# Varying a Minibinder Against TusB

The binder covered a mixed surface on TusB, a sulfur transfer complex subunit from Pasteurellaceae. This surface included an aromatic patch, neighbouring polar and charged side chains, and a strand near the C-terminus. The 94-residue minibinder met it with helices 1, 3 and 4.

Target sequence: MLYTISRADYDSNQLQAIVSQFTENDAIVLWQDGVLQAVKNPQFFANCANVFVLETDLQARGLTTSLPVISFAALVEISEHFYPQIAL

Starting binder: MSKAEVLRITNKYLEELKTFSAEKLRIAVILLLEEFKNKVSPSVYADYKVHIRELEGSGDVRYAKAGFRFFFAQLAFNVGDEEGVQKIVKKVRN

The predicted pose of the binder on its target:
């Protein structure tokens, strides 16, 4: 499945619990305000096989991360390999 | 909303959207964004405007279809108004 994180204001325990159940057949994309989770809670994603942060949305907010950063083109490509899409 | 209900609603829209041209998908995203702009923060609205512009500039029809389908699914979920979303889909279908 493709999980999208688009908000900054998730309950941290709930988000961590959801992310901890990822398999190699799942992907998570941090975009829009969700890129703040890559800064606030990078440890939640440390063991994720497929976690990605959208470059444009980091740059718009003046943020950086040690998590994998992708272009918009890569995001579109990922959306064709991981489905259905589930917004968190 | 339960995971099963989210998957049902998401799959319904994804199946119909697969039949749309890139142009119809683009129009659907724009109409949904503008109709429900009060349901998103100003920063998220600005993000969508940038993302739409990037996708419009690509010139790749397959890429544009996939990208606008991705945007519509996220917007439809965040809007959370199934009747409102279906109204937009119906308008663009014709």
């Amino acid at each position: 499945m493709l999980y999208t994180i688009s908000r900054a204001d998730y309950d941290s325990n709930q988000l961590q619990a959801i992310v901890s159940q990822f398999t190699e057949n799942d992907a998570i994309v941090l975009w829009q305000d969700g890129v703040l989770q890559a800064v606030k809670n990078p440890q939640f994603f440390a063991n994720c096989a497929n976690v990605f942060v959208l470059e444009t949305d980091l740059q718009a907010r003046g943020l950086t991360t040690s998590l994998p950063v992708i272009s918009f083109a890569a995001l579109v490509e990922i959306s064709e390999h991981f489905y259905p899409q589930i917004a968190l | 909303m339960s995971k099963a209900e989210v998957l049902r609603i998401t799959n319904k829209y994804l199946e119909e959207l697969k039949t749309f041209s890139a142009e119809k998908l683009r129009i659907a995203v724009i109409l949904l964004l503008e109709e429900f702009k009060n349901k998103v923060s100003p920063s998220v609205y600005a993000d969508y405007k940038v993302h739409i512009r990037e996708l419009e500039g690509s010139g790749d029809v397959r890429y544009a279809k996939a990208g606008f389908r991705f945007f519509f699914a996220q917007l439809a979920f965040n809007v959370g108004d199934e009747e409102g979303v279906q109204k937009i889909v119906k308008k663009v279908r014709n």

All structures and binding effects described here came from computation, not experiment. Each step introduced one or two mutations into the current lead, the best design up to that point, and was judged against it.

## Step 1: V6R

Binder Val6, in helix 1, had no consistent contact with the target. Replacing it with arginine was predicted to strengthen binding greatly, and the variant became the current lead.

Arg6 lay against target Ile86 and Leu88, while binder Thr10 gained contact with target Gln85 and Ile86 and a hydrogen bond to the Ala87 backbone. Arginine's long side chain probably reached a surface that valine could not, helping to seat the helix along the terminal strand.

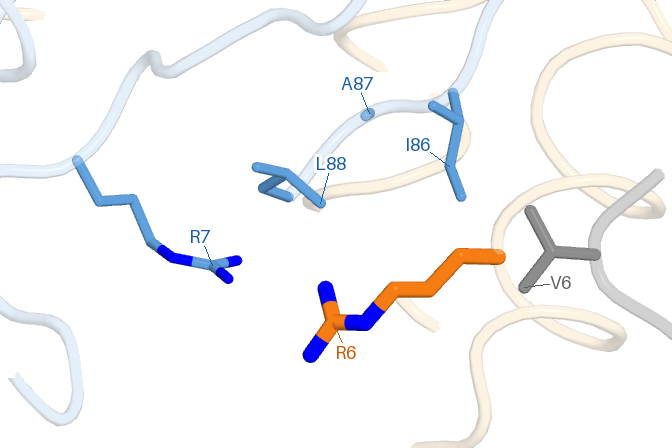
V6R beside target Arg7, Ile86, Ala87 and Leu88, with the old side chain gray, the new one orange and target residues blue. Each close-up shows one of several predicted models, with close polar atoms joined by dashes; the text follows the consensus of the predictions, so the two can differ.

## Step 2: T10S and F70Y

Binder Thr10 rested on the terminal strand, and Phe70, in helix 4, sat among target Thr4, Trp31, Leu75, Ser79 and Gln85. Together, T10S and F70Y were predicted to be strongly deleterious and were discarded.

Ser10 only grazed target Gln85 and lacked threonine's backbone hydrogen bond, whereas Tyr70 kept phenylalanine's neighbours. Losing a methyl group, burying a new hydroxyl, or both could have been responsible.

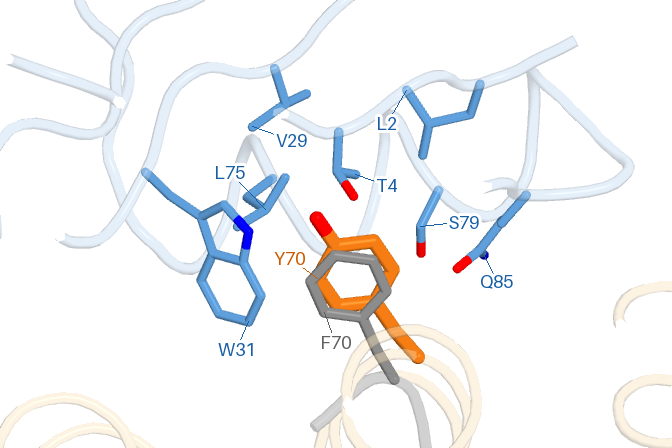
F70Y among target residues including Thr4, Trp31, Leu75, Ser79 and Gln85.

## Step 3: E54K

In helix 3, binder Glu54 leaned on target Phe72. Reversing its charge with lysine was predicted to be neutral, so glutamate stayed.

Lys54 touched target Thr56 as well as Phe72, and binder Arg62 gained a salt bridge to target Glu80. Either side chain can offer methylene groups to an aromatic ring, which may explain the indifference to charge.

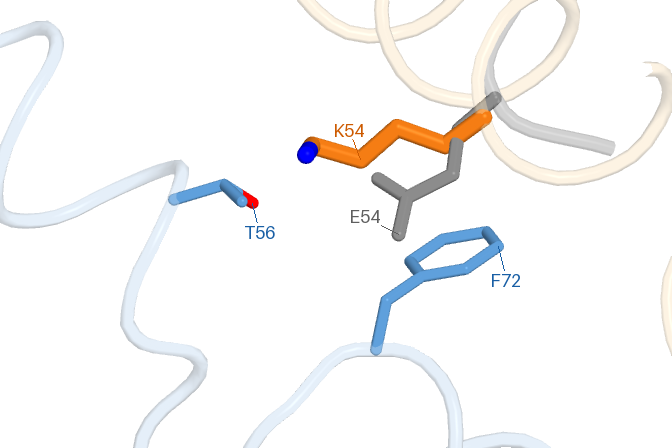
E54K with target Thr56 and Phe72.

## Step 4: K3L and N78Q

Binder Lys3, in helix 1, contacted target Ile86, and Asn78, in helix 4, hydrogen-bonded to target Ser6. The combination of K3L and N78Q was predicted to strengthen binding, and both were carried forward.

Leu3 lightly brushed target Ile18, Ile86 and Leu88. Gln78 bonded to target Ser6 and Gln32, and binder Tyr48 also gained a hydrogen bond to Gln32. The longer amide plausibly bridged these target loops better, although this step did not separate the mutations' contributions.

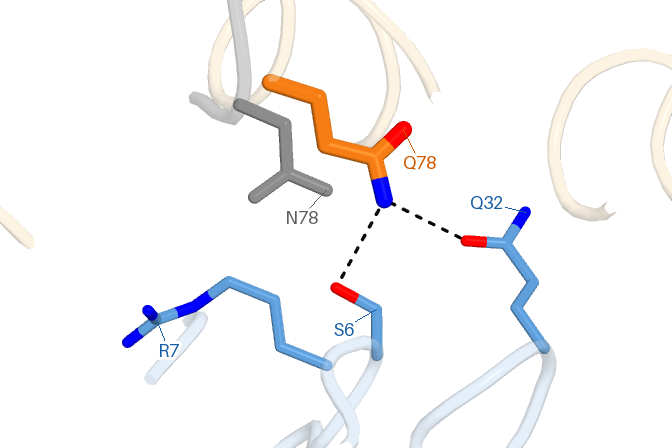
N78Q near target Ser6, Arg7 and Gln32.

## Step 5: R62K

Binder Arg62, in helix 4, made only glancing contact with target Glu80. Lysine left predicted binding essentially unchanged and was not adopted.

Lys62 had no persistent partner on the target, suggesting that the original contact contributed little.

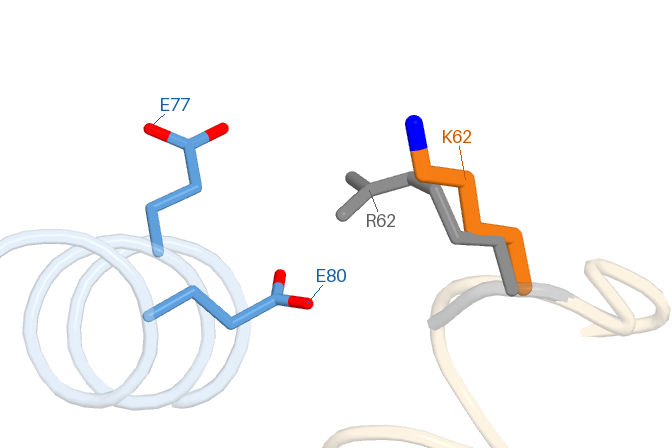
R62K with target Glu77 and Glu80.

## Step 6: H51R

Binder His51, in helix 3, nestled against target Trp31 and Phe72 and hydrogen-bonded to Asp57. Arginine here was predicted to weaken binding, and histidine was retained.

Arg51 kept the Phe72 contact, formed a salt bridge with target Asp57 and bonded to Thr56, but no longer touched Trp31. A compact ring probably suited the aromatic patch better than a long, flexible chain, despite the new polar interactions.

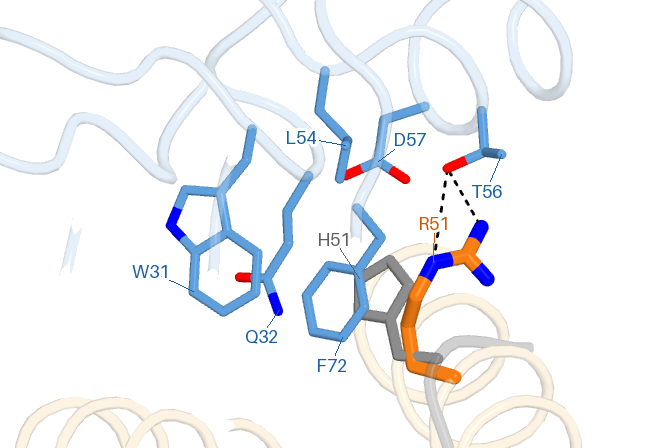
H51R among target residues including Trp31, Thr56, Asp57 and Phe72.

## Step 7: L7A and D47L

Binder Leu7, in helix 1, covered target Pro84 and Ile86. Binder Asp47, in helix 3, touched target Gln32 and formed a salt bridge with Arg61, but lay near the like charges of Asp33 and Asp57. The predicted effect of L7A with D47L was neutral, and neither was kept.

Ala7 retained only target Ile86, while Leu47 contacted target Gln32 and Asp57. Relief of charge repulsion may have offset the lost salt bridge and reduced packing.

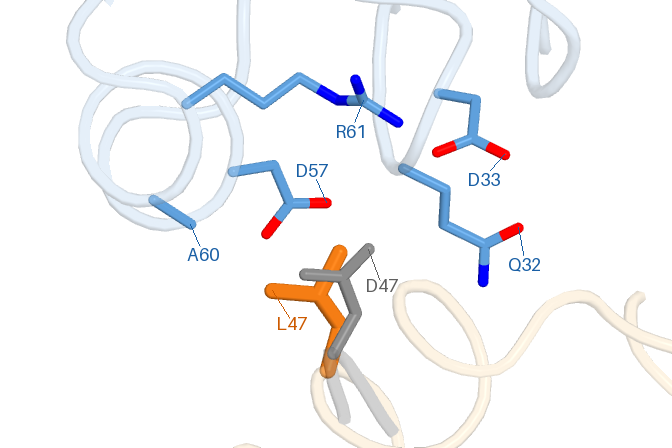
D47L with target Gln32, Asp33, Asp57, Ala60 and Arg61.

## Step 8: F77H

Binder Phe77, in helix 4, rested on target Ala87. Histidine was predicted neither to strengthen nor to weaken binding appreciably, so the current lead stood.

His77 preserved that contact and added a hydrogen bond to the Ala87 backbone, but binder Tyr48 lost its bond to target Gln32. A new hydrogen bond often yields little because its partners must first give up water, and that may have applied here.

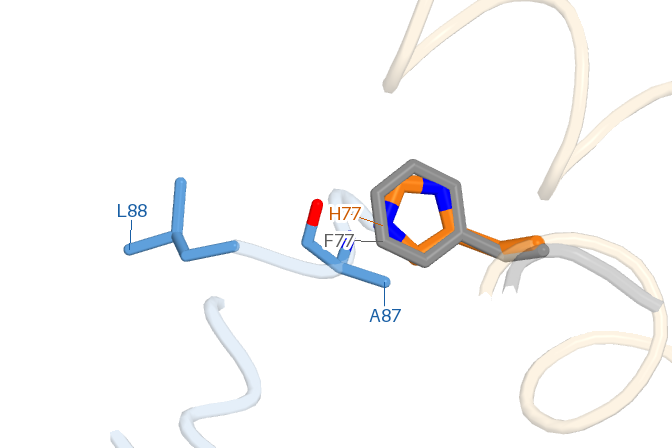
F77H beside target Ala87 and Leu88.

## Step 9: E54D

This mutation shortened binder Glu54, which lay against target Phe72, by one methylene group. It was predicted to be neutral and was set aside.

Asp54 scarcely reached the ring. Taken with E54K, this suggested that neither length nor charge mattered much here.

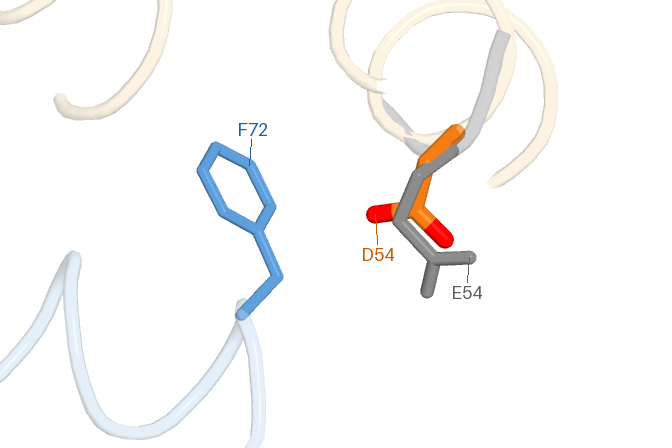
E54D next to target Phe72.

## Step 10: N11F and R62Y

Binder Asn11, in helix 1, hydrogen-bonded to the backbone of target Gln85, while Arg62 skimmed target Glu80. Introducing N11F and R62Y made little difference to predicted binding, and the current lead was unchanged.

Phe11 lay against target Tyr83 and Pro84, and Tyr62 hydrogen-bonded to target Glu80. Binder Thr10 switched its backbone partner from target Ala87 to Gln85. The new contacts may simply have compensated for those surrendered.

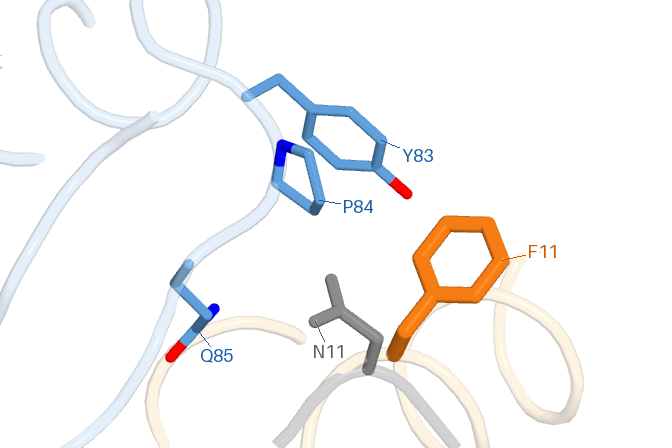
N11F with target Tyr83, Pro84 and Gln85.

## Step 11: N11D and D47S

Binder Asn11 bonded to the target Gln85 backbone, and Asp47 engaged target Gln32 and Arg61. Changing them to aspartate and serine, respectively, was predicted to weaken binding greatly, so both mutations were dropped.

Asp11 barely met target Pro84, and Ser47 made only faint contact with target Gln32 and Asp57. Binder Arg6 lost target Leu88, and Thr10 and Tyr48 of the binder lost hydrogen bonds. Unlike phenylalanine and leucine earlier, these replacements offered little packing in exchange for lost polar interactions. That probably explained the penalty, though either mutation could have dominated.

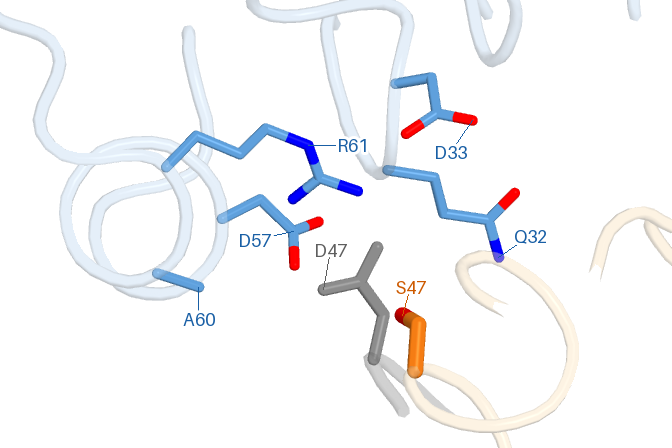
D47S with target Gln32, Asp33, Asp57, Ala60 and Arg61.

## Step 12: Q78S

Binder Gln78 linked target Ser6 and Gln32 through hydrogen bonds. Shortening it to serine was predicted to be deleterious, and glutamine remained.

Ser78 made no lasting target contact. Although polar, it was apparently too short to span the gap, which supported a contribution from Gln78 in step 4.

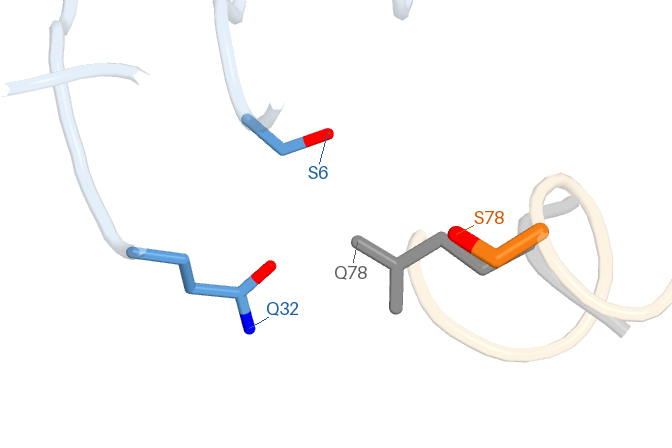
Q78S near target Ser6 and Gln32.

## Step 13: F77V

Binder Phe77, still resting on target Ala87, was changed to valine. The mutation was predicted to be beneficial and entered the current lead.

Val77 kept the Ala87 contact, and binder Arg6 gained a hydrogen bond to the backbone of target Leu88, while binder Phe70 lost contact with target Gln85. A side chain smaller than phenylalanine or histidine may have let the target's terminus settle more favorably, but the contact at position 77 did not itself explain the gain.

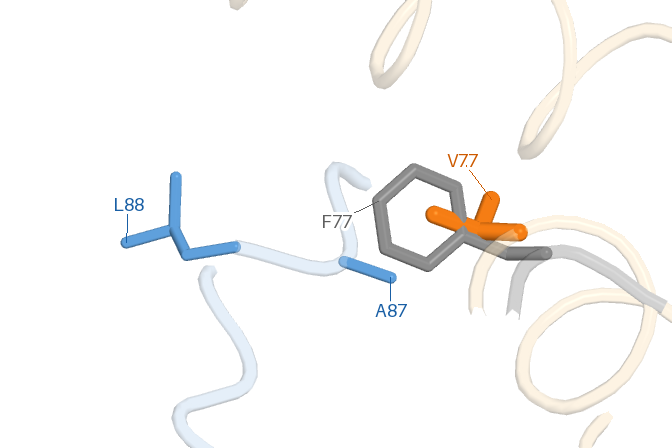
F77V beside target Ala87 and Leu88.

## Step 14: R6T

Binder Arg6 now lay along target Ile86 and Leu88 and bonded to the backbone of Ala87 and Leu88, though near the like charge of target Arg7. With threonine in its place, binding was predicted to weaken, so arginine stayed.

Thr6 touched only target Ile86. Like the original valine, it is short and branched, and arginine's reach seemed to outweigh any repulsion.

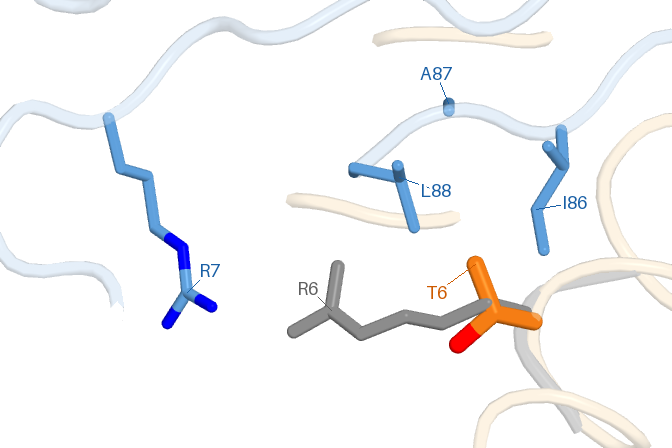
R6T with target Arg7, Ile86, Ala87 and Leu88.

## Step 15: S41N

Binder Ser41, in the loop before helix 3, hydrogen-bonded to target Asp33. The prediction for asparagine was neutral, and it was not taken forward.

Asn41 bonded to the same carboxylate, suggesting that either small hydrogen-bond donor could serve.

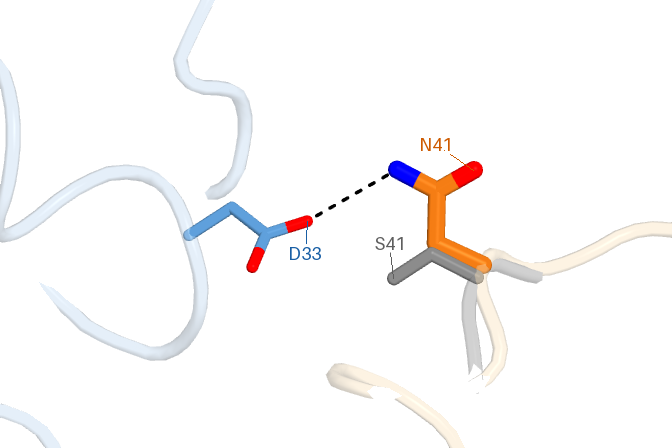
S41N next to target Asp33.

## Step 16: N11Q

Binder Asn11 touched target Pro84 and bonded to the Gln85 backbone. Lengthening it to glutamine had no clear effect on predicted binding, and asparagine was kept.

Gln11 reproduced these interactions, probably because it offered the same amide on a chain flexible enough to fit.

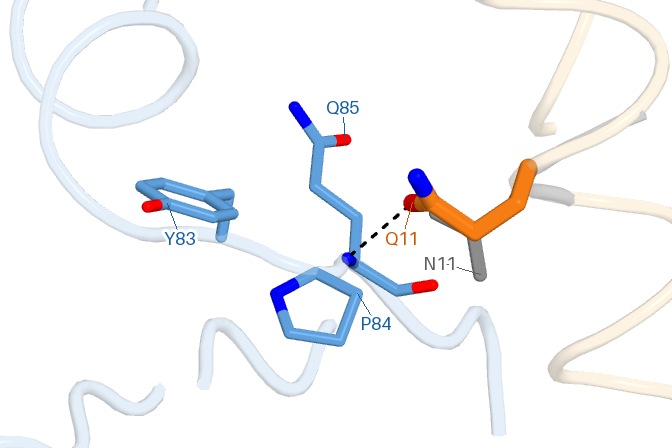
N11Q with target Tyr83, Pro84 and Gln85.

## What the target wants from a binder

The best design carried K3L, V6R, F77V and N78Q. It was predicted to bind far more strongly than the starting design, with a confidently modelled interface.

Final binder: MSLAERLRITNKYLEELKTFSAEKLRIAVILLLEEFKNKVSPSVYADYKVHIRELEGSGDVRYAKAGFRFFFAQLAVQVGDEEGVQKIVKKVRN

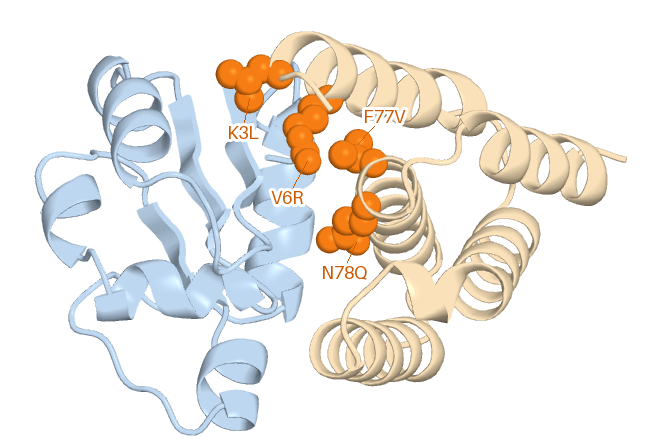
The final complex, with the target pale blue, the binder pale orange and side chains that differ from the start as orange spheres.

Along the target's terminal strand, the predictions favored a long arginine at binder position 6, threonine at 10 and a compact valine at 77. Position 11 accepted either amide, or phenylalanine when paired with R62Y. Glutamine at 78 reached target Ser6 and Gln32, while binder Leu3 was never tested alone.

Around target Trp31 and Phe72, the modelled interface rested on the binder rings Tyr48, His51, Tyr63, Phe70 and Phe71, of which only His51 was varied in isolation. Binder positions 41, 54 and 62 tolerated the replacements tried.

The predictions argued against short side chains at binder positions 6 and 78, arginine at 51, and especially the combinations T10S with F70Y and N11D with D47S.